# Reshaping a minibinder against a lactoylglutathione lyase relative

The target is a predicted Eubacteriales enzyme related to lactoylglutathione lyase, or possibly one domain of it: MEFQGALFAVRSMAVSRSFYETVLGRKVALDFGANLVFEGGPTLQEGFSALAGFPEERTVYRAHNAELYFESQDFDGDAARVKAAGVELLHEVREYPWGQRVLRFYDPDGHIIELGEAMSTVVLRFLDQGMSEEEVCVRSQHPMEFIRQCKALRKA

The starting design is an 86-residue minibinder: GTPYEEKQRFYDENKDAVFRNLRRALAVAEAELEASGDDSKAAREYKARIDALFRKADRYEKKANRGELTVEQYEELIRQLADLAQ

Predicted structure:
Amino acid sequence: MEFQGALFAVRSMAVSRSFYETVLGRKVALDFGANLVFEGGPTLQEGFSALAGFPEERTVYRAHNAELYFESQDFDGDAARVKAAGVELLHEVREYPWGQRVLRFYDPDGHIIELGEAMSTVVLRFLDQGMSEEEVCVRSQHPMEFIRQCKALRKA
Amino acid sequence: GTPYEEKQRFYDENKDAVFRNLRRALAVAEAELEASGDDSKAAREYKARIDALFRKADRYEKKANRGELTVEQYEELIRQLADLAQ
């Protein structure tokens, strides 16, 4: 078996397409009307209960048992755009002990979206604050090779 | 690297996703028509169009698996599905 992505039920493709394109900055790869595939995922499906052959009243929105995870290279900008869209937050911006900032909110159908700061950005911020590479390894909980890769990619 | 060659490569590399999700959309159209109980002439013609698109998807997928489906043919199939919703 090979993993081929995730599909999520949506009540309105027009609403969800607008949200994923403008709030999440995602690009549609394939548009089949009631089925929409984003670059890198996910697939969104209107009429999922009809597709899967069960009554619509069994569809559970806001189930709180899954999330879509997105990484940001511009966390402040992306978080500001999300908040300006008036989404319902699951929680406020949090910083984990390893320095990563995260924000969780709901899409139009109550699917949980996590916006996470890319760890390369976190590593580079710690270095710019004057931490040694060894200190950054401990603080970010990432190996030295990762720290050096982040530095090399910025210089490239 | 031309824009056309890049689009051809995109479709060929993603052909399984194209046909899988196109069939998902067709399956929803078919299931909703069946659930409606509509047996009018228009409903029968709509069903015939759904069936024809399933058959075309089968033929085009075989061509794609042989590397013989063009950008124009991928886009024709997608467009015909969009026209079905009209």
């Amino acid at each position: 078996m090979e993993f081929q992505g995730a599909l999520f039920a949506v009540r309105s493709m027009a609403v969800s397409r607008s949200f994923y394109e403008t709030v999440l900055g995602r690009k549609v790869a394939l548009d089949f009307g009631a089925n929409l595939v984003f670059e890198g995922g996910p697939t969104l499906q209107e009429g999922f209960s009809a597709l899967a052959g069960f009554p619509e009243e069994r569809t559970v929105y806001r189930a709180h048992n899954a999330e879509l995870y997105f990484e940001s290279q511009d966390f402040d900008g992306d978080a500001a755009r999300v908040k300006a869209a008036g989404v319902e937050l699951l929680h406020e911006v949090r910083e984990y002990p390893w320095g990563q900032r995260v924000l969780r909110f709901y899409d139009p159908d109550g699917h949980i979206i996590e916006l996470g700061e890319a760890m390369s950005t976190v590593v580079l911020r710690f270095l710019d604050q004057g931490m040694s590479e060894e200190e950054v390894c401990v603080r970010s909980q990432h190996p030295m090779e990762f720290i050096r890769q982040c530095k090399a990619l910025r210089k490239a | 690297g031309t824009p056309y060659e890049e689009k051809q490569r995109f479709y060929d590399e993603n052909k399984d996703a194209v046909f899988r999700n196109l069939r998902r959309a067709l399956a929803v159209a078919e299931a909703e028509l069946e659930a409606s109980g509509d047996d009018s002439k228009a409903a029968r013609e709509y069903k015939a169009r759904i069936d024809a698109l399933f058959r075309k998807a089968d033929r085009y997928e075989k061509k794609a698996n042989r590397g013989e489906l063009t950008v124009e043919q991928y886009e024709e199939l997608i467009r015909q599905l969009a026209d079905l919703a009209q």

The site is largely hydrophobic. Target strands present Leu7, Ala29, Leu30, Val37 and the polar Asn35, loops supply Phe32 and Gly47, and a helix adds Ala50 and Leu51. The binder lays helix 1 across this surface, while helix 3 also reaches target Phe32.

All structures and binding outcomes here come from a predictive model, not from experiment. Each design is made from, and compared with, the best so far, called the working design.

## 1. p.Leu22Gly

Binder Leu22, in helix 1, rests against target Phe32. With glycine here, the design is predicted to bind better and becomes the working design. Gly22 hardly reaches the ring, but in helix 3, Ala82 now meets target Phe32 and Ala85 meets target Gly33. Glycine usually costs helix stability, so the benefit probably lies in making room for the target loop.

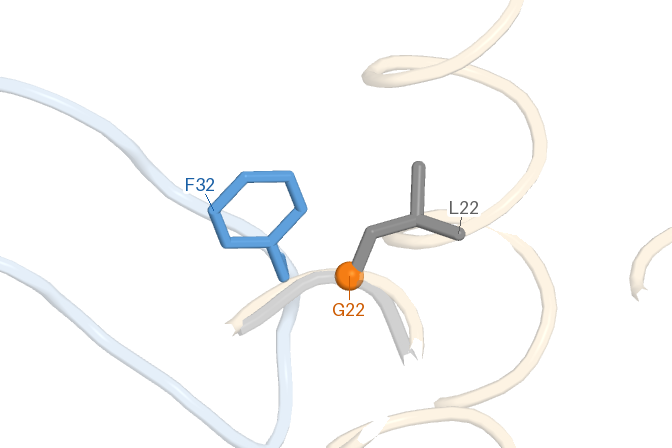
Binder p.Leu22Gly beside target Phe32, with the old side chain gray, the new residue orange and the target blue. Each close-up shows one of several predicted models, with close polar atoms joined by dashes; a bond that most other predictions lack is treated as absent in the text.

## 2. p.Arg20Glu

Arg20, in binder helix 1, only grazes target Gln4. Computed binding goes down sharply, so arginine stays. The model cannot place this variant reliably. Charge reversal may matter, but so faint a contact does not explain the loss.

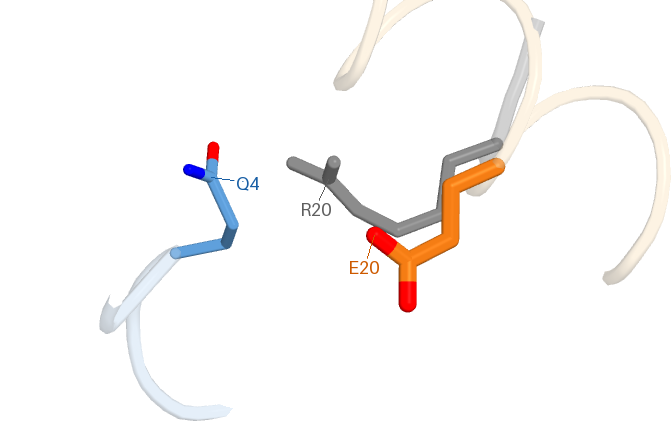
Binder p.Arg20Glu, shown with target Gln4.

## 3. p.Ala85Phe

Binder Ala85 lies at the end of helix 3, against target Gly33. Phenylalanine is predicted to boost binding and is carried forward. It covers target Ala34 as well as Gly33, whose small size plausibly leaves an accessible surface for a flat ring.

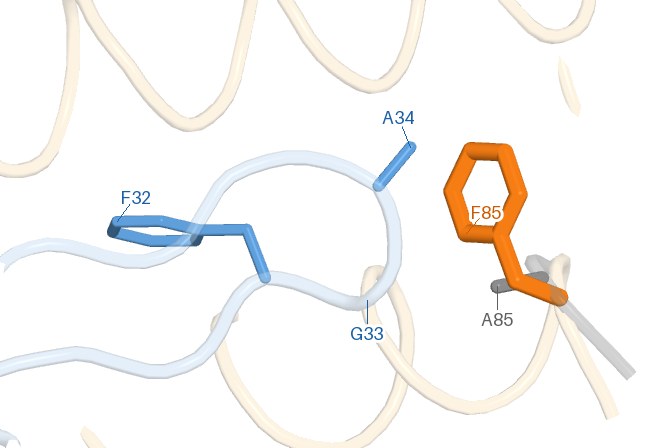
Binder p.Ala85Phe by target Phe32, Gly33 and Ala34.

## 4. p.Ala17Met

Ala17, in binder helix 1, makes no consistent contact with the target. Predicted binding is essentially unchanged, and the mutation is left behind. Met17 reaches target Leu30 while binder Val18 loses it, so one contact may simply replace another.

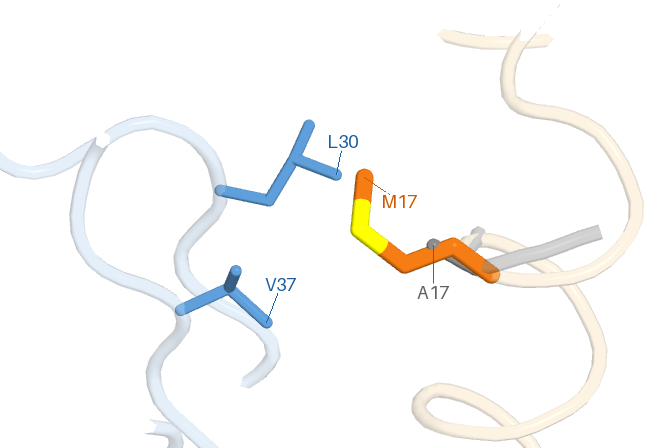
Binder p.Ala17Met with target Leu30 and Val37.

## 5. p.Val18Ile

Binder Val18 sits in helix 1 against target Leu30 and Phe32. The isoleucine design is about as likely to bind, by the model, and valine remains. Ile18 has the same partners, and its extra carbon apparently adds little.

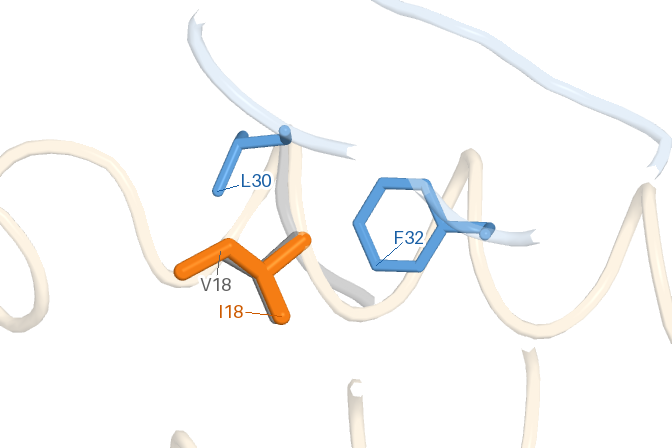
Binder p.Val18Ile near target Leu30 and Phe32.

## 6. p.Arg24Asn

From helix 1, binder Arg24 leans on target Leu7 and Leu51. Computed binding holds level, so the working design stands. Asn24 keeps only Leu51, which suggests that the Leu7 contact is dispensable.

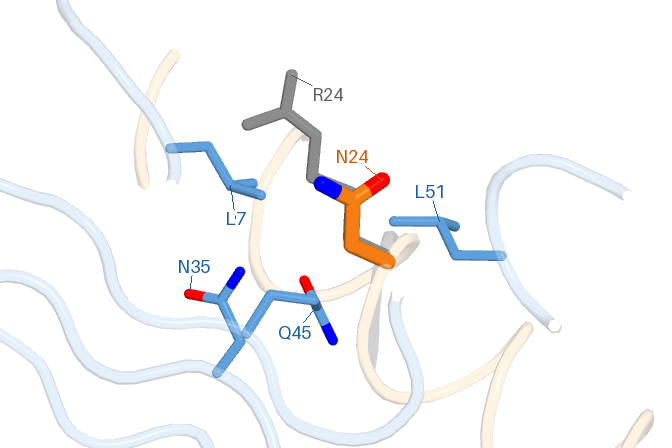
Binder p.Arg24Asn among target Leu7, Asn35, Gln45 and Leu51.

## 7. p.Asn21Gly + p.Phe85Trp

Binder Asn21, in helix 1, nestles among target Phe32, Asn35 and Val37 and hydrogen-bonds to Asn35. Binder Phe85 covers target Gly33 and Ala34. The double mutant is predicted to bind worse and is dropped.

Gly21 retains only glancing contact, and binder Ala82 leaves target Phe32. Trp85 keeps the loop contacts and adds a hydrogen bond to target Glu46. Losing the asparagine is the likelier cause, though the mutations are not tested separately.

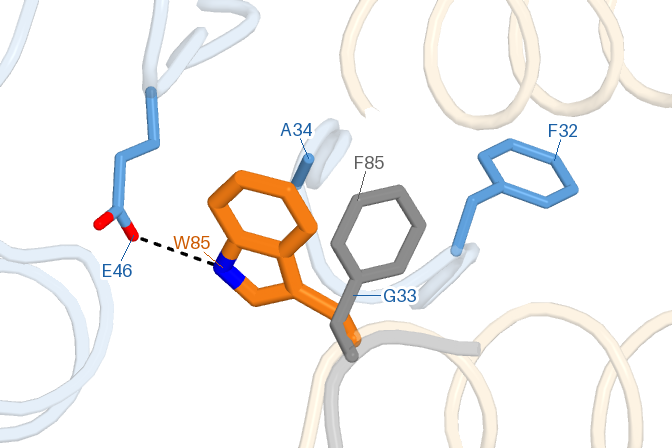
Binder p.Phe85Trp with target Phe32, Gly33, Ala34 and Glu46.

## 8. p.Asn21Ser + p.Phe85His

The same binder residues change: Asn21, bonded to target Asn35, and Phe85, over target Gly33 and Ala34. This design is less likely to bind, by the model, and neither mutation is kept. Ser21 still touches target Phe32 and hydrogen-bonds to Asn35, but no longer packs against Asn35 or Val37. His85 adds a hydrogen bond to target Glu46. Hydrogen bonds may not make up for lost packing, although either mutation could be responsible.

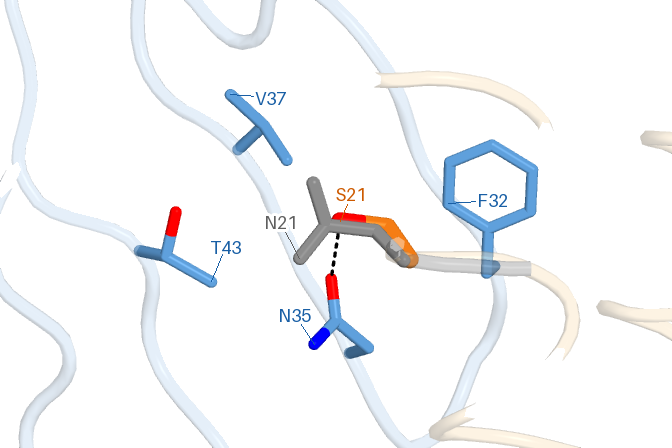
Binder p.Asn21Ser with target Phe32, Asn35, Val37 and Thr43.

## 9. p.Gly22Leu

Binder Gly22, which just brushes target Phe32, reverts to the starting leucine. This is predicted to diminish binding greatly, so glycine stays. Leu22 regains the ring and binder Ala82 loses it, supporting the idea that bulk here holds helix 3 away from the target loop.

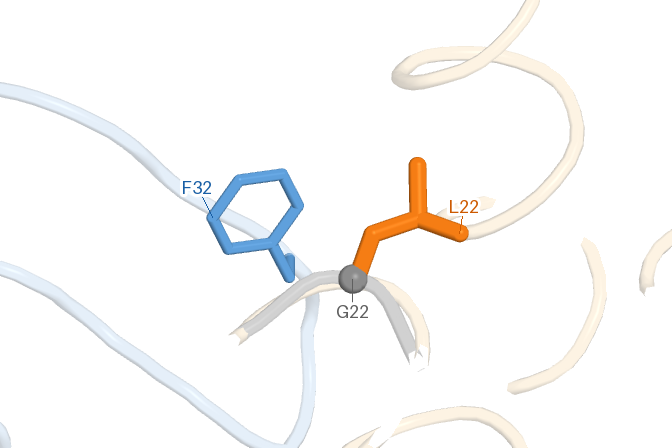
Binder p.Gly22Leu next to target Phe32.

## 10. p.Asn21Gln

Binder Asn21, fitted against target Phe32, Asn35 and Val37, is lengthened by a methylene. Computed binding falls steeply, and the mutation is discarded. No dependable arrangement of the complex emerges. Since the amide is preserved, its reach and orientation seem to be what matter.

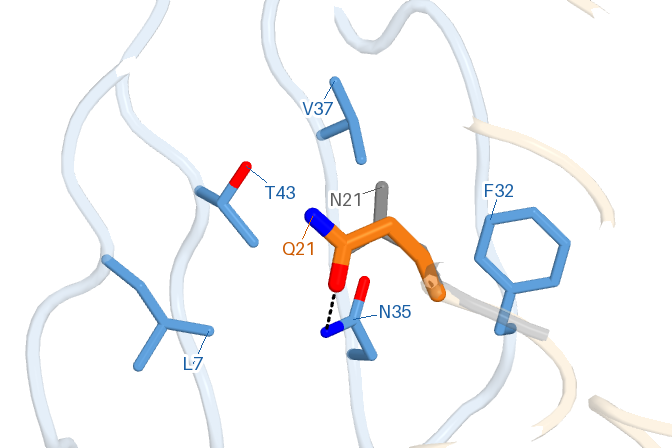
Binder p.Asn21Gln amid target Leu7, Phe32, Asn35, Val37 and Thr43.

## 11. p.Phe10Leu

Early in helix 1, binder Phe10 lies against target Leu30. The leucine design is predicted to bind more weakly and is set aside. Leu10 has no stable target contact; though still hydrophobic, it is probably too short to span the gap.

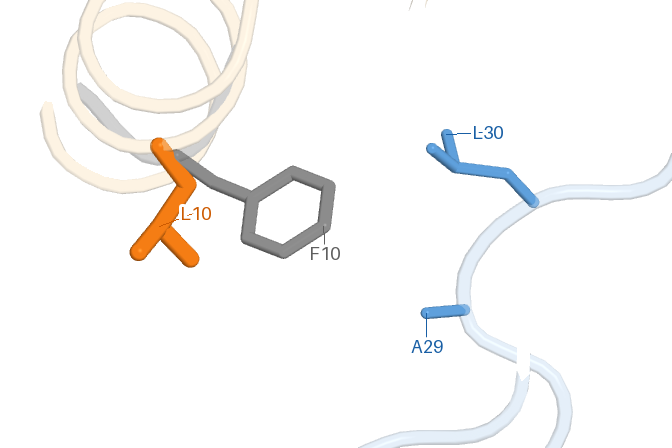
Binder p.Phe10Leu opposite target Ala29 and Leu30.

## 12. p.Val28Arg

Farther along helix 1, binder Val28 contacts target Gly47 and Leu51. With arginine, the design is far less likely to bind, by the model, so valine is retained. The binder's placement becomes uncertain, but a long, charged side chain plausibly suits this close, nonpolar contact poorly.

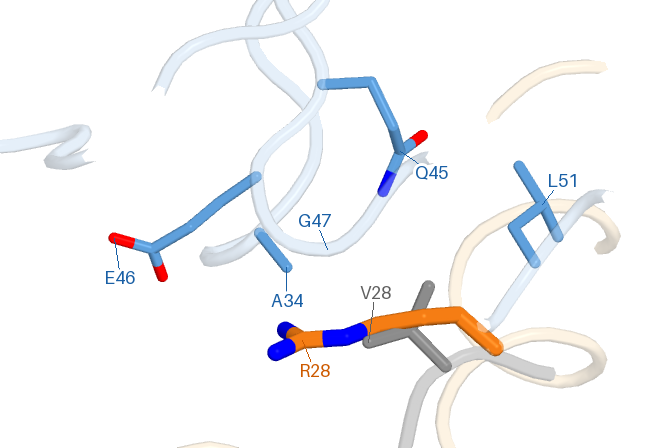
Binder p.Val28Arg with target Ala34, Gln45, Glu46, Gly47 and Leu51.

## 13. p.Phe10Gln

Binder Phe10, the ring on target Leu30, gives way to a polar amide. The design is predicted to bind much worse and goes no further. There is no trustworthy complex to inspect, but glutamine presumably sacrifices hydrophobicity as well as the ring's broad surface.

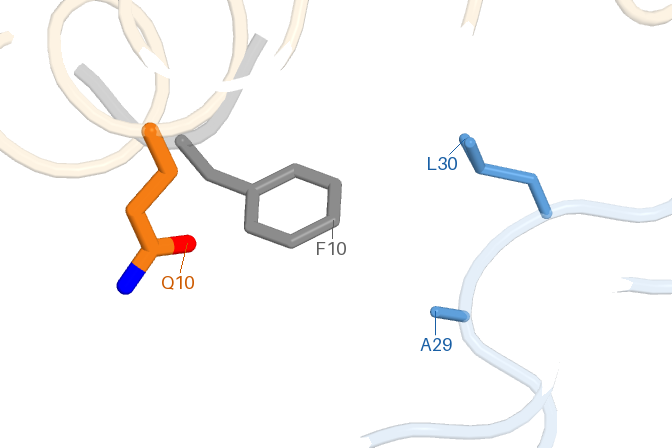
Binder p.Phe10Gln near target Ala29 and Leu30.

## 14. p.Leu81Ile

Binder Leu81, in helix 3, presses on target Phe32. Computed binding goes up, and isoleucine joins the working design. Ile81 touches the same ring, while binder Ala25 gives up a contact with it acquired in design 3. The different branching may fit better, but the contacts alone do not account for the gain.

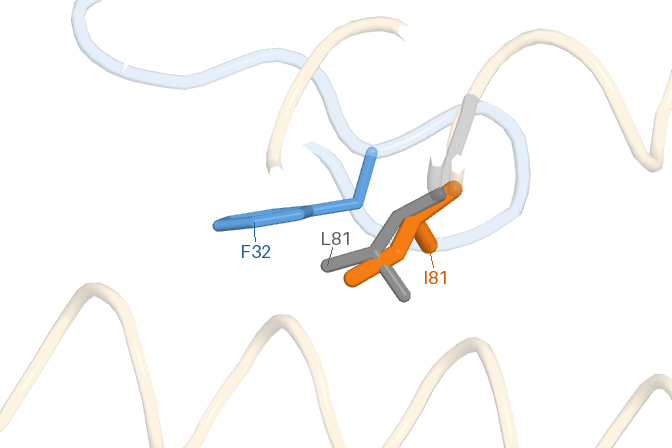
Binder p.Leu81Ile beside target Phe32.

## 15. p.Phe10Trp + p.Ala27Ile

In helix 1 of the current working design, Phe10 only skims target Ala29 and Leu30, and Ala27 scarcely reaches target Leu51. The double mutant is predicted to bind more tightly, and both mutations are carried forward. Trp10 now settles onto Ala29 and Leu30, and Ile27 onto Leu51. Larger hydrophobic side chains probably fill gaps at both ends of the interface, though neither can be credited alone.

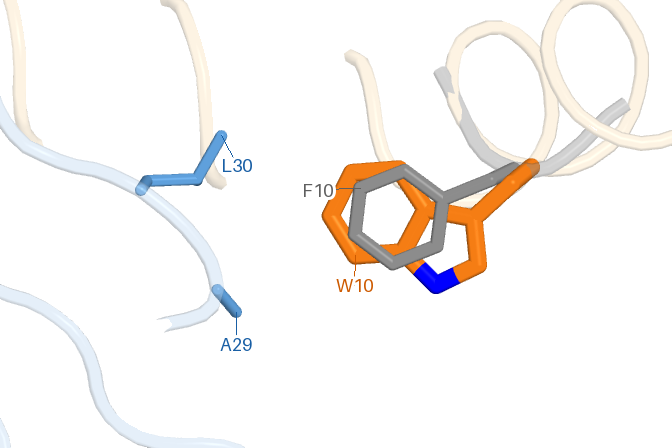
Binder p.Phe10Trp with target Ala29 and Leu30.

## 16. p.Tyr4Arg

Binder Tyr4, near the start of helix 1, has no lasting target contact. Computed binding stays about the same, and tyrosine remains. Arg4 finds no steady partner either, as expected for a position outside the interface.

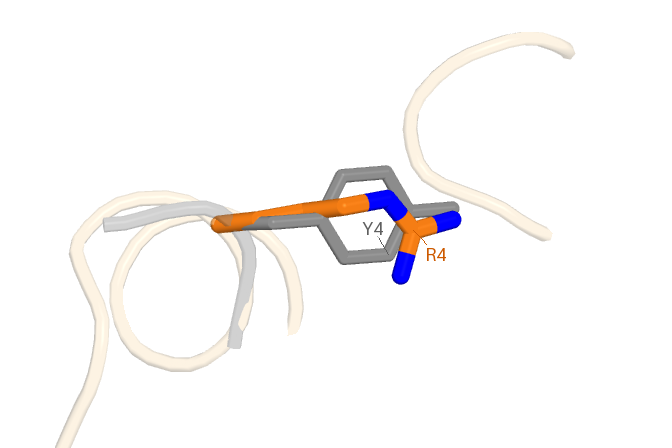
Binder p.Tyr4Arg, with no target residue near enough to draw.

## 17. p.Asn21Leu

Binder Asn21, which contacts target Phe32, Asn35 and Val37, takes a nonpolar side chain of similar size. The design is predicted to bind far more weakly and is rejected. Leu21 packs only against Phe32, and its hydrogen bond to Asn35 involves backbone. Binder Arg24 also loses target Leu7, but design 6 tolerates that, so the missing amide and poorer fit are likelier causes.

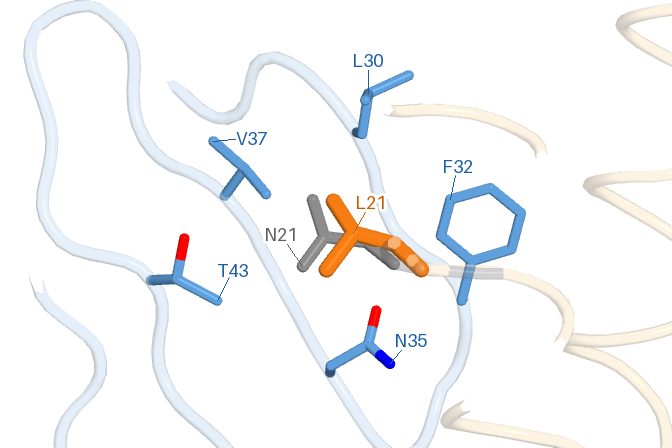
Binder p.Asn21Leu among target Leu30, Phe32, Asn35, Val37 and Thr43.

## 18. p.Asn21Met + p.Ile81Ala

Binder Asn21 and Ile81 both touch target Phe32, and Asn21 also engages target Asn35 and Val37. The pair is predicted to diminish binding severely, and neither mutation is adopted. Met21 keeps those neighbors, with a backbone hydrogen bond to Asn35. Ala81 hardly reaches Phe32, and binder Arg24 again loses target Leu7. The absent amide and thinner packing could each contribute.

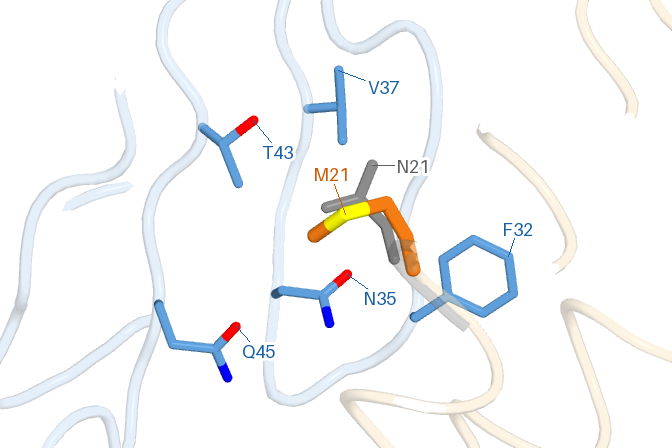
Binder p.Asn21Met with target Phe32, Asn35, Val37, Thr43 and Gln45.

## What this target wants from a binder

The best overall is design 15, which carries p.Phe10Trp + p.Leu22Gly + p.Ala27Ile + p.Leu81Ile + p.Ala85Phe and is predicted to bind far better than the start: GTPYEEKQRWYDENKDAVFRNGRRALIVAEAELEASGDDSKAAREYKARIDALFRKADRYEKKANRGELTVEQYEELIRQIADLFQ

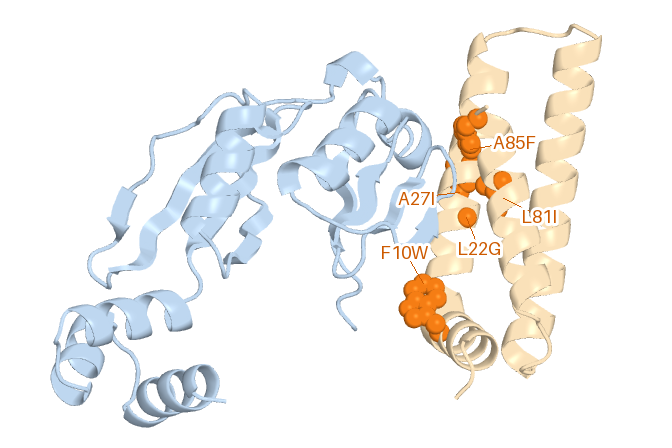
The final complex, with the target pale blue, the binder pale orange and side chains that differ from the start as orange spheres.

The predictions favor a hydrophobic cradle for target Phe32, built from binder Ile78, Ile81 and Ala82, with Gly22 leaving room. Beside it, they favor asparagine at binder position 21, apparently because its short amide combines close packing with a hydrogen bond to target Asn35.

Around this center, the preferred side chains are mostly nonpolar: aromatic Phe85 over target Gly33 and Ala34, a large ring at position 10 on target Ala29 and Leu30, Val18 on Leu30, and aliphatic Ile27 and Val28 against target Leu51. Binder positions 4, 17, 18 and 24 tolerate the substitutions tried.

By the model, the changes to avoid in the binder are replacing Asn21, restoring bulk at 22, removing the ring at 10, and placing arginine at 28 or glutamate at 20.